# Mutating a nanobody against a cyanobacterial cyclic nucleotide-binding domain

The target was a cyclic nucleotide-binding domain-containing protein from Cyanobacteriota.

Target sequence: MNLLDTMRALASKGEVVTLRSGDVLFRSGEMGESMYGILEGTIRLTWTAKDGKEGHEDIKAGNVFGAGALVMDNHQRLGTATAAEDSRLIEMNREKFLFAMQEAPMFAVELLASVDERLRDIKLASS

Starting nanobody, numbered sequentially along the chain: DVQLVESGGGLVQPGGSLRLSCAASESISGIDNVAWYRQGPGEQRELVAVINDDDETFYADSVKGRFTISRDNAKNMVYLLMSNLRPEDTAVYYCNRLMSKPWGQGTQVTVSS

Predicted structure:
Amino acid sequence: MNLLDTMRALASKGEVVTLRSGDVLFRSGEMGESMYGILEGTIRLTWTAKDGKEGHEDIKAGNVFGAGALVMDNHQRLGTATAAEDSRLIEMNREKFLFAMQEAPMFAVELLASVDERLRDIKLASS
Amino acid sequence: DVQLVESGGGLVQPGGSLRLSCAASESISGIDNVAWYRQGPGEQRELVAVINDDDETFYADSVKGRFTISRDNAKNMVYLLMSNLRPEDTAVYYCNRLMSKPWGQGTQVTVSS
């Protein structure tokens, strides 16, 4: 079961989020209680680095994001998530996240792989 | 509260088939997600299959293509049809509402030559 399938398997009705192009899902500095998987569309994450430079990452359907707010003590969003096109997302709250970590062992492995791939992509793009 | 009781376990040869049953004490048409889990000897319990109230199904990669979860709301039953069984499928199998406790006693499946 891949990341999105696990998120869908654990979802209750009403945990699908629909966004129109330009809609803001969350803003930098907000407290977060969920992570998201992208069923359709594209989400742009934007942030301002300590040196004042702005960065962004586009995350496409099939991928997940937002787990940082579930694992960090302050639970804060480091960036702003905006729909770059009409999008459908699946939302996973912290309770379901912890359940998946315990009861679906490949979820943790695939989440780590997804994070590592995004880090590598950011490093390569900065070259 | 709806009670779910597992049955249908047994001893089976590799490559064999077995159908597990999950009987509910009352209507399951109002239950969102029902799951089968398994726990092998010395292993942590793992999620095996899920069926939601729209009859969408989800499977662990280790059983995908071999196991089929289904639901019969009229009979208040959820089933797990296991095909092409392997020794590593040997476990106690549990059925429960997704994320619910407590667990039942489960039903033993043993795949052995």

All structures and effects on binding here were computed from predicted models of the complex, and none was measured.

Trial 1. As a result of F58Q, predicted affinity fell sharply. In the parent, this CDR2 phenylalanine lay against the target's M1 and the helical residues D5, R8 and A9. With glutamine, the complex could no longer be modelled with confidence. A flexible, polar amide was probably a poor substitute for a broad ring covering that surface. The mutation was dropped.

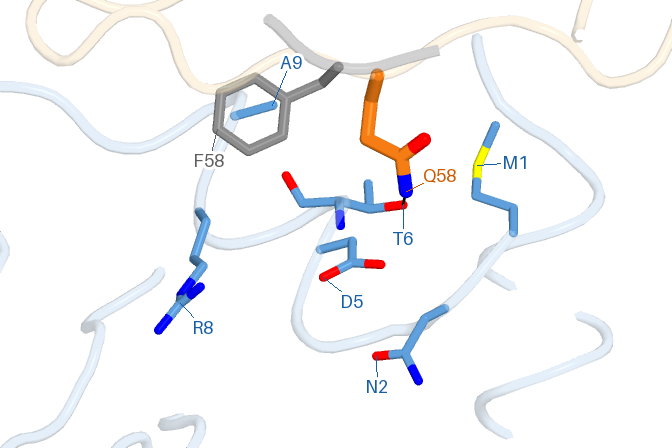
F58Q near target M1, D5, R8 and A9, with the old side chain gray, the new one orange and target residues blue. Dashes in these pictures mark polar contacts in a single prediction; the description keeps to bonds found in a majority of the models.

Trial 2. Grafting V50R onto the parent greatly loosened its predicted grip. The CDR2 valine had rested on target A9, while the variant had no reliable placement. Valine suits a close fit against alanine's methyl group, and a long, charged arginine likely lacked room there. The parent was kept.

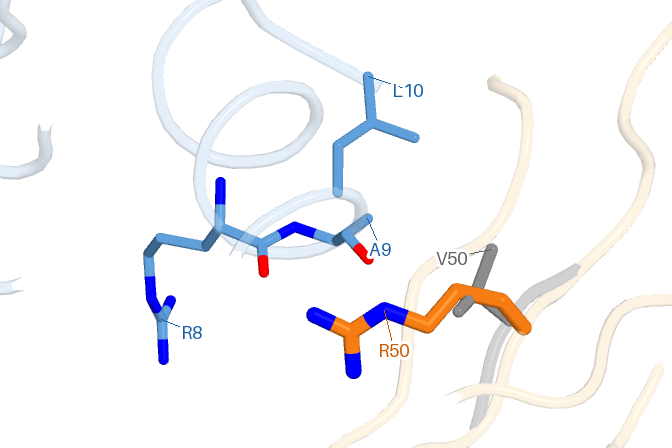
V50R laid onto the parent's pose, near target R8, A9 and L10.

Trial 3. The binder bearing Y59R was predicted to perform like the parent. Tyrosine and arginine alike only grazed target M1. This CDR2 side chain apparently sat too far toward the rim for a swap from aromatic to charged to matter, and Y59 stayed.

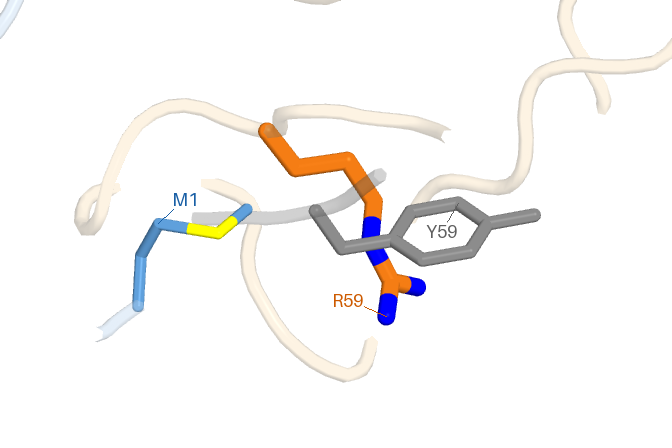
Y59R beside target M1.

Trial 4. With Y59L+L98Y, predicted affinity dropped steeply. L98, in CDR3, had nestled against target L10 and F99, a hydrophobic patch spanning two helices, and the double mutant gave no dependable pose. Since position 59 had tolerated arginine, the bulky, hydroxyl-bearing tyrosine at 98 was the likelier cause, though it was not tested alone. Neither mutation was kept.

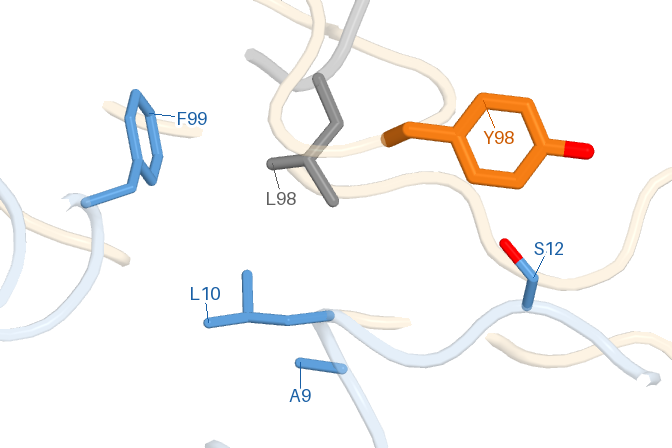
L98Y near target A9, L10, S12 and F99.

Trial 5. Adding D54G+F58N loosened the modelled grip. D54 had only brushed target K13, and glycine made no lasting contact. N58 gave up the ring's footprint and instead touched and hydrogen-bonded to target T6. The nanobody shifted: its D32 bonded to target S12, and its V50 moved from target A9 to L10. Two framework hydrogen bonds disappeared, from L47 to the target's E103 backbone and from D61 to its M1 backbone. The new contacts apparently did not make up for the old, and the pair was discarded.

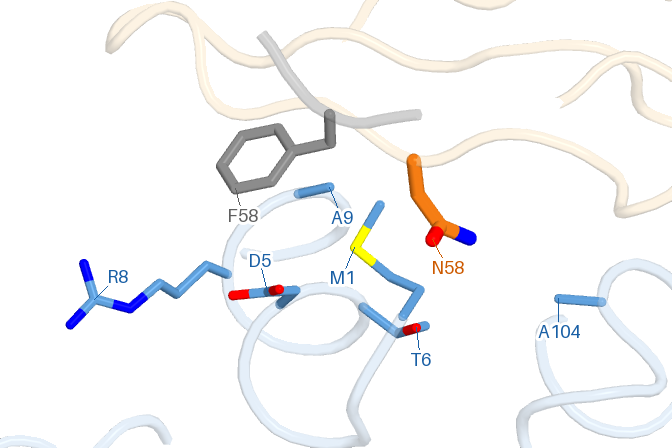
F58N among target M1, D5, T6, R8 and A9.

Trial 6. The binder carrying N33R+L98Y fell far short of the parent in predicted binding. N33, in CDR1, had hydrogen-bonded to the backbone of target A9 and A11, a job suited to a short amide. Arginine may have been too long for it, and tyrosine may have crowded target L10 and F99. No trustworthy pose emerged to separate these possibilities, and both mutations were dropped.

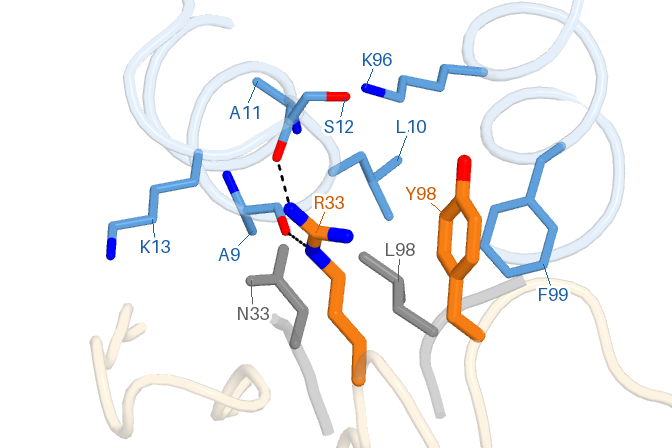
N33R+L98Y near target A9, L10, A11 and F99.

Trial 7. Following N52L+M99F, computed affinity decreased greatly. N52, in CDR2, had no consistent contact, whereas the binder's M99, in CDR3, lay along target E95, K96 and F99. The variant could not be placed with any certainty. A rigid ring might follow that helix less well than flexible methionine, but the leucine could also have contributed. The parent stood.

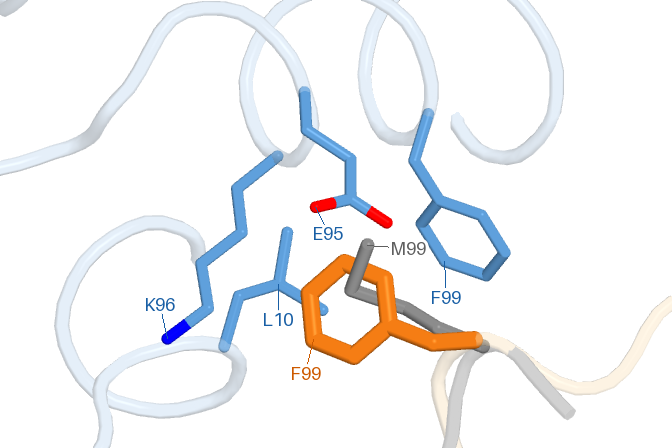
Binder mutation M99F near target L10, E95, K96 and F99.

Trial 8. Introducing L98F weakened the predicted hold on the target. Phenylalanine still reached target L10 and F99, as leucine had, but the backbone hydrogen bond between binder L47 and target E103 was lost. The larger ring may have propped the surfaces apart, which suggested that hydrophobicity alone was not enough here. L98F was not retained.

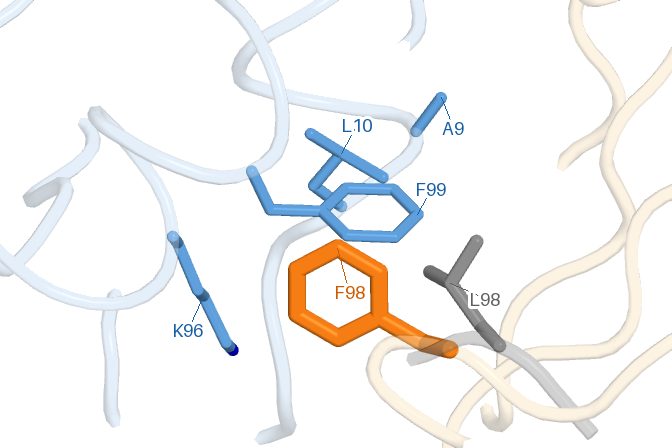
L98F beside target L10 and F99.

Trial 9. The binder with N33D+L98Y was predicted to underperform the parent badly, and its position on the target was unresolved. Aspartate matches asparagine's size but cannot donate hydrogen bonds, so it may have failed to engage the backbone of target A9 and A11. However, every variant containing L98Y had lost its pose, so aspartate's own effect remained unknown. Neither mutation went forward.

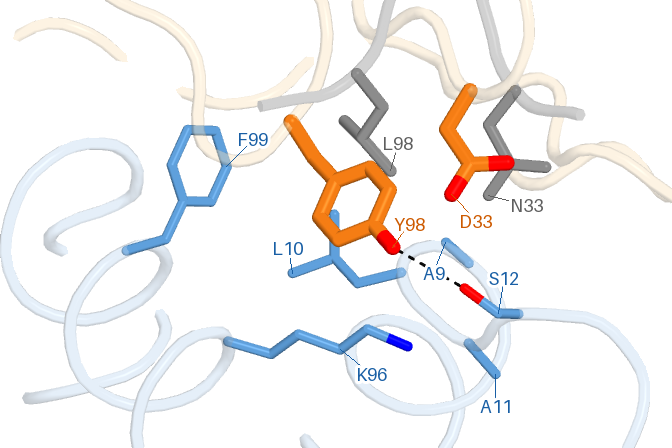
N33D+L98Y near target A9, L10, A11 and F99.

Trial 10. As a result of L98I, predicted affinity rose sharply. Isoleucine touched the same target residues as leucine, L10 and F99, and framework Y37 gained a contact with target E103. The two side chains are isomers, so branching closer to the backbone perhaps let the surfaces seat more snugly. The contacts alone hardly explained so large a gain. This variant became the parent.

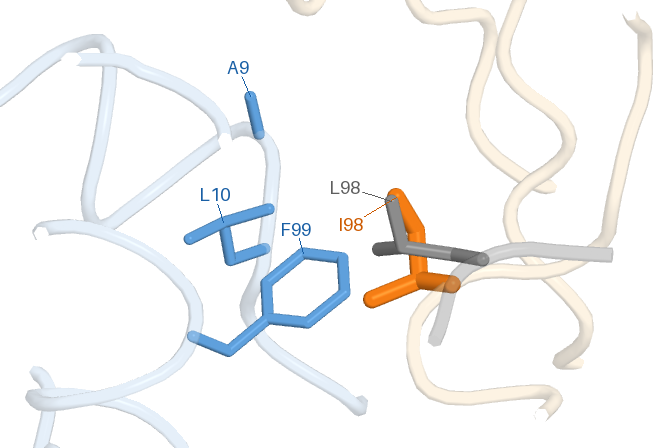
L98I beside target A9, L10 and F99.

Trial 11. Grafting M99P onto the new parent loosened its modelled grip considerably. Proline kept the contact with target E95 but lost those with K96 and F99. Binder D54 came against target K13, while the backbone bond from binder L47 to target E103 broke. Proline probably lacked methionine's reach and may also have bent CDR3. Methionine stayed.

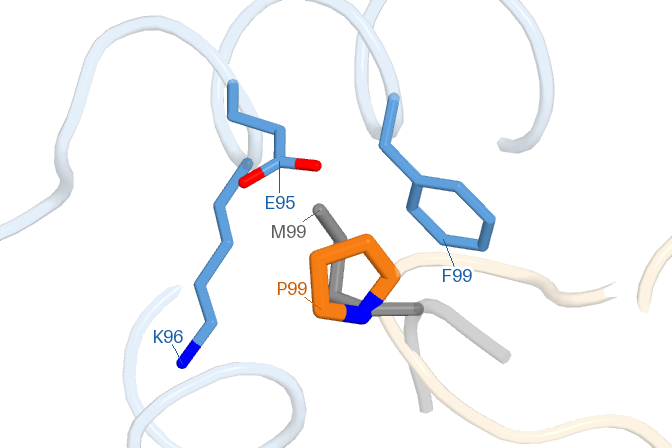
M99P near target E95, K96 and F99.

Trial 12. The binder bearing I31F+N33M did far worse than the parent in the prediction. Position 31 of CDR1 made no stable contact as either residue. M33 leaned on target L10 and A11 but could not reproduce asparagine's hydrogen bonds to the target backbone, and binder L47 picked up a contact with target M1. Trading polar bonds for nonpolar contact was a plausible cause, although I31F might have disturbed the loop. Both were dropped.

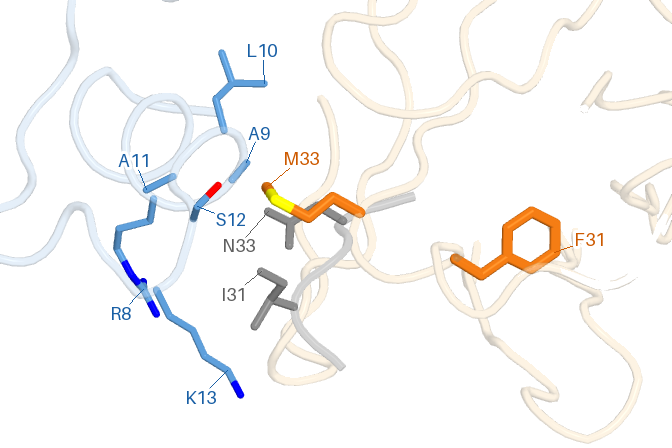
I31F+N33M near target A9, L10, A11 and K13.

Trial 13. With E56Q+F58Y, predicted affinity held about level. CDR2's E56 had formed a salt bridge with target R8, whereas neutral glutamine simply lay against R8 and A9. Y58 left phenylalanine's site for target T6 and A104 as the pose shifted. Binder N33 traded its bond to the target's A11 backbone for one to L10. Binder Y37 lost target E103, and L47 exchanged its backbone bond for packing against target F99 and E103. Gains and losses seemingly balanced, and the parent was kept.

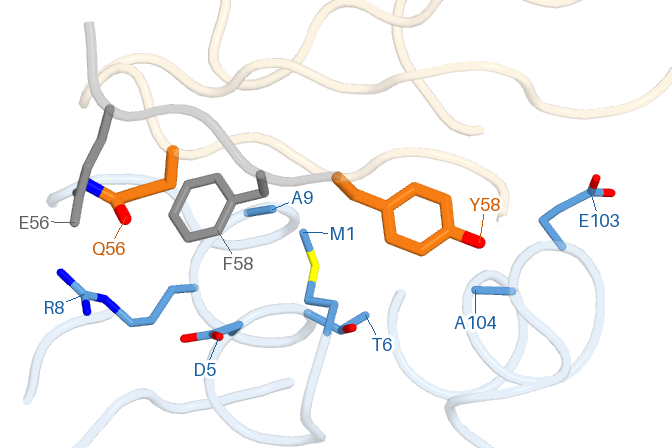
E56Q+F58Y near target T6, R8, A9 and A104.

Trial 14. Adding N52K+D53E tightened the predicted grip. Where N52 had made no lasting contact, lysine hydrogen-bonded to the backbone of target R8 and A11 and rested against A9. Its long chain and terminal amine suit reaching carbonyls near the end of a helix. E53 preserved aspartate's salt bridge to target K13 and also lay against that side chain, while binder D54 lost its own bridge to K13. Both longer residues may have helped, but neither was tested alone. The pair was carried into the new parent.

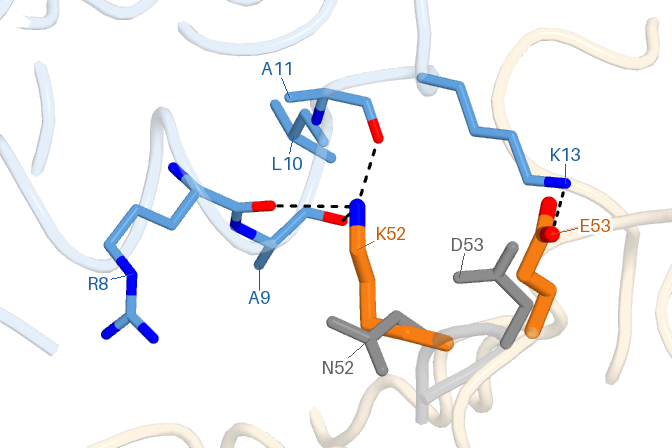
N52K+D53E near target R8, A9, A11 and K13.

Trial 15. The binder bearing I98N was predicted to bind far more weakly than the parent. Isoleucine had sat against target L10, and asparagine found no steady partner. Binder Q44, M99 and W103 gained contacts with target P105, L10 and F99, respectively. Meanwhile, binder E46 left target P105, and both the L47 backbone bond and the E53 salt bridge vanished. A polar amide probably could not hold the hydrophobic patch, so I98 remained.

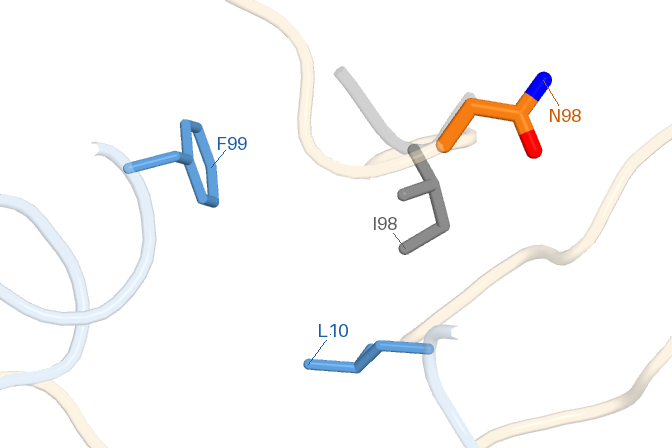
I98N near target L10 and F99.

Trial 16. After N33L+F58W, computed affinity fell a long way. L33 touched target L10 in place of asparagine's hydrogen bond to the A11 backbone. Despite its size, W58 retained only target A9 from phenylalanine's footprint. Binder V50 lost its own contact with A9, while D32 gained a hydrogen bond to target S12. The missing backbone bond, an ill-fitting indole or both could have been responsible. The pair was rejected.

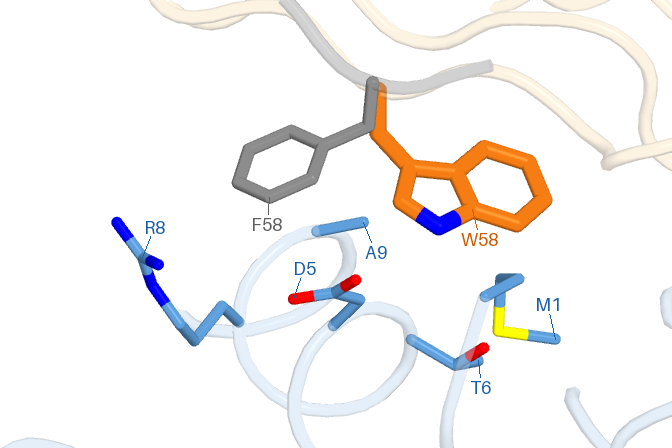
F58W near target M1, D5, R8 and A9.

Trial 17. Grafting V50G+Y59F onto the parent greatly weakened its predicted hold, leaving no convincing pose. Y59 had merely skimmed target M1, and phenylalanine was a mild change. The likelier problem was glycine, which removed the side chain covering target A9 and may have made the strand more flexible. Neither mutation was kept.

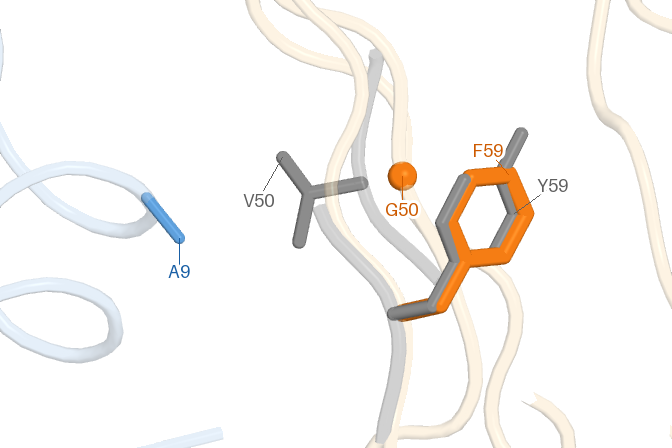
V50G+Y59F laid onto the parent's pose, near target A9.

The best design overall came from trial 14 and carried N52K+D53E+L98I. It had a confidently modelled interface and was predicted to bind far better than the starting nanobody.

Final sequence: DVQLVESGGGLVQPGGSLRLSCAASESISGIDNVAWYRQGPGEQRELVAVIKEDDETFYADSVKGRFTISRDNAKNMVYLLMSNLRPEDTAVYYCNRIMSKPWGQGTQVTVSS

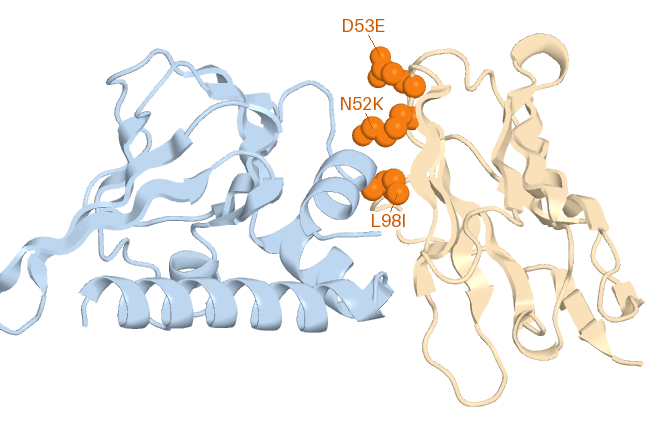
The final complex, with the target pale blue, the binder pale orange and the side chains changed by N52K+D53E+L98I as orange spheres.

Against this target, the predictions favored a close fit to the helix bearing R8, A9 and L10 and to the neighboring helix bearing F99. Binder position 98 did best with a compact hydrophobic side chain against target L10, with isoleucine well ahead of leucine. Beside it, flexible M99 covered target E95, K96 and F99. Small, nonpolar V50 and aromatic F58 covered target A9 and its surroundings, and tyrosine at 58 broke even only alongside E56Q, in a shifted pose.

The favored polar contacts came from hydrogen-bond donors N33 and K52 facing the target backbone, and from acidic E53 and E56 facing target K13 and R8. The framework mattered too, with Y37, R45 and L47 gathered around target E103. Several weaker variants lost the L47 backbone bond.

The predictions argued against aromatic or polar residues at binder position 98, proline at 99, arginine at 50 and small amides at 58. Every variant replacing N33 or placing glycine at 50 also fared poorly, though each carried a second mutation.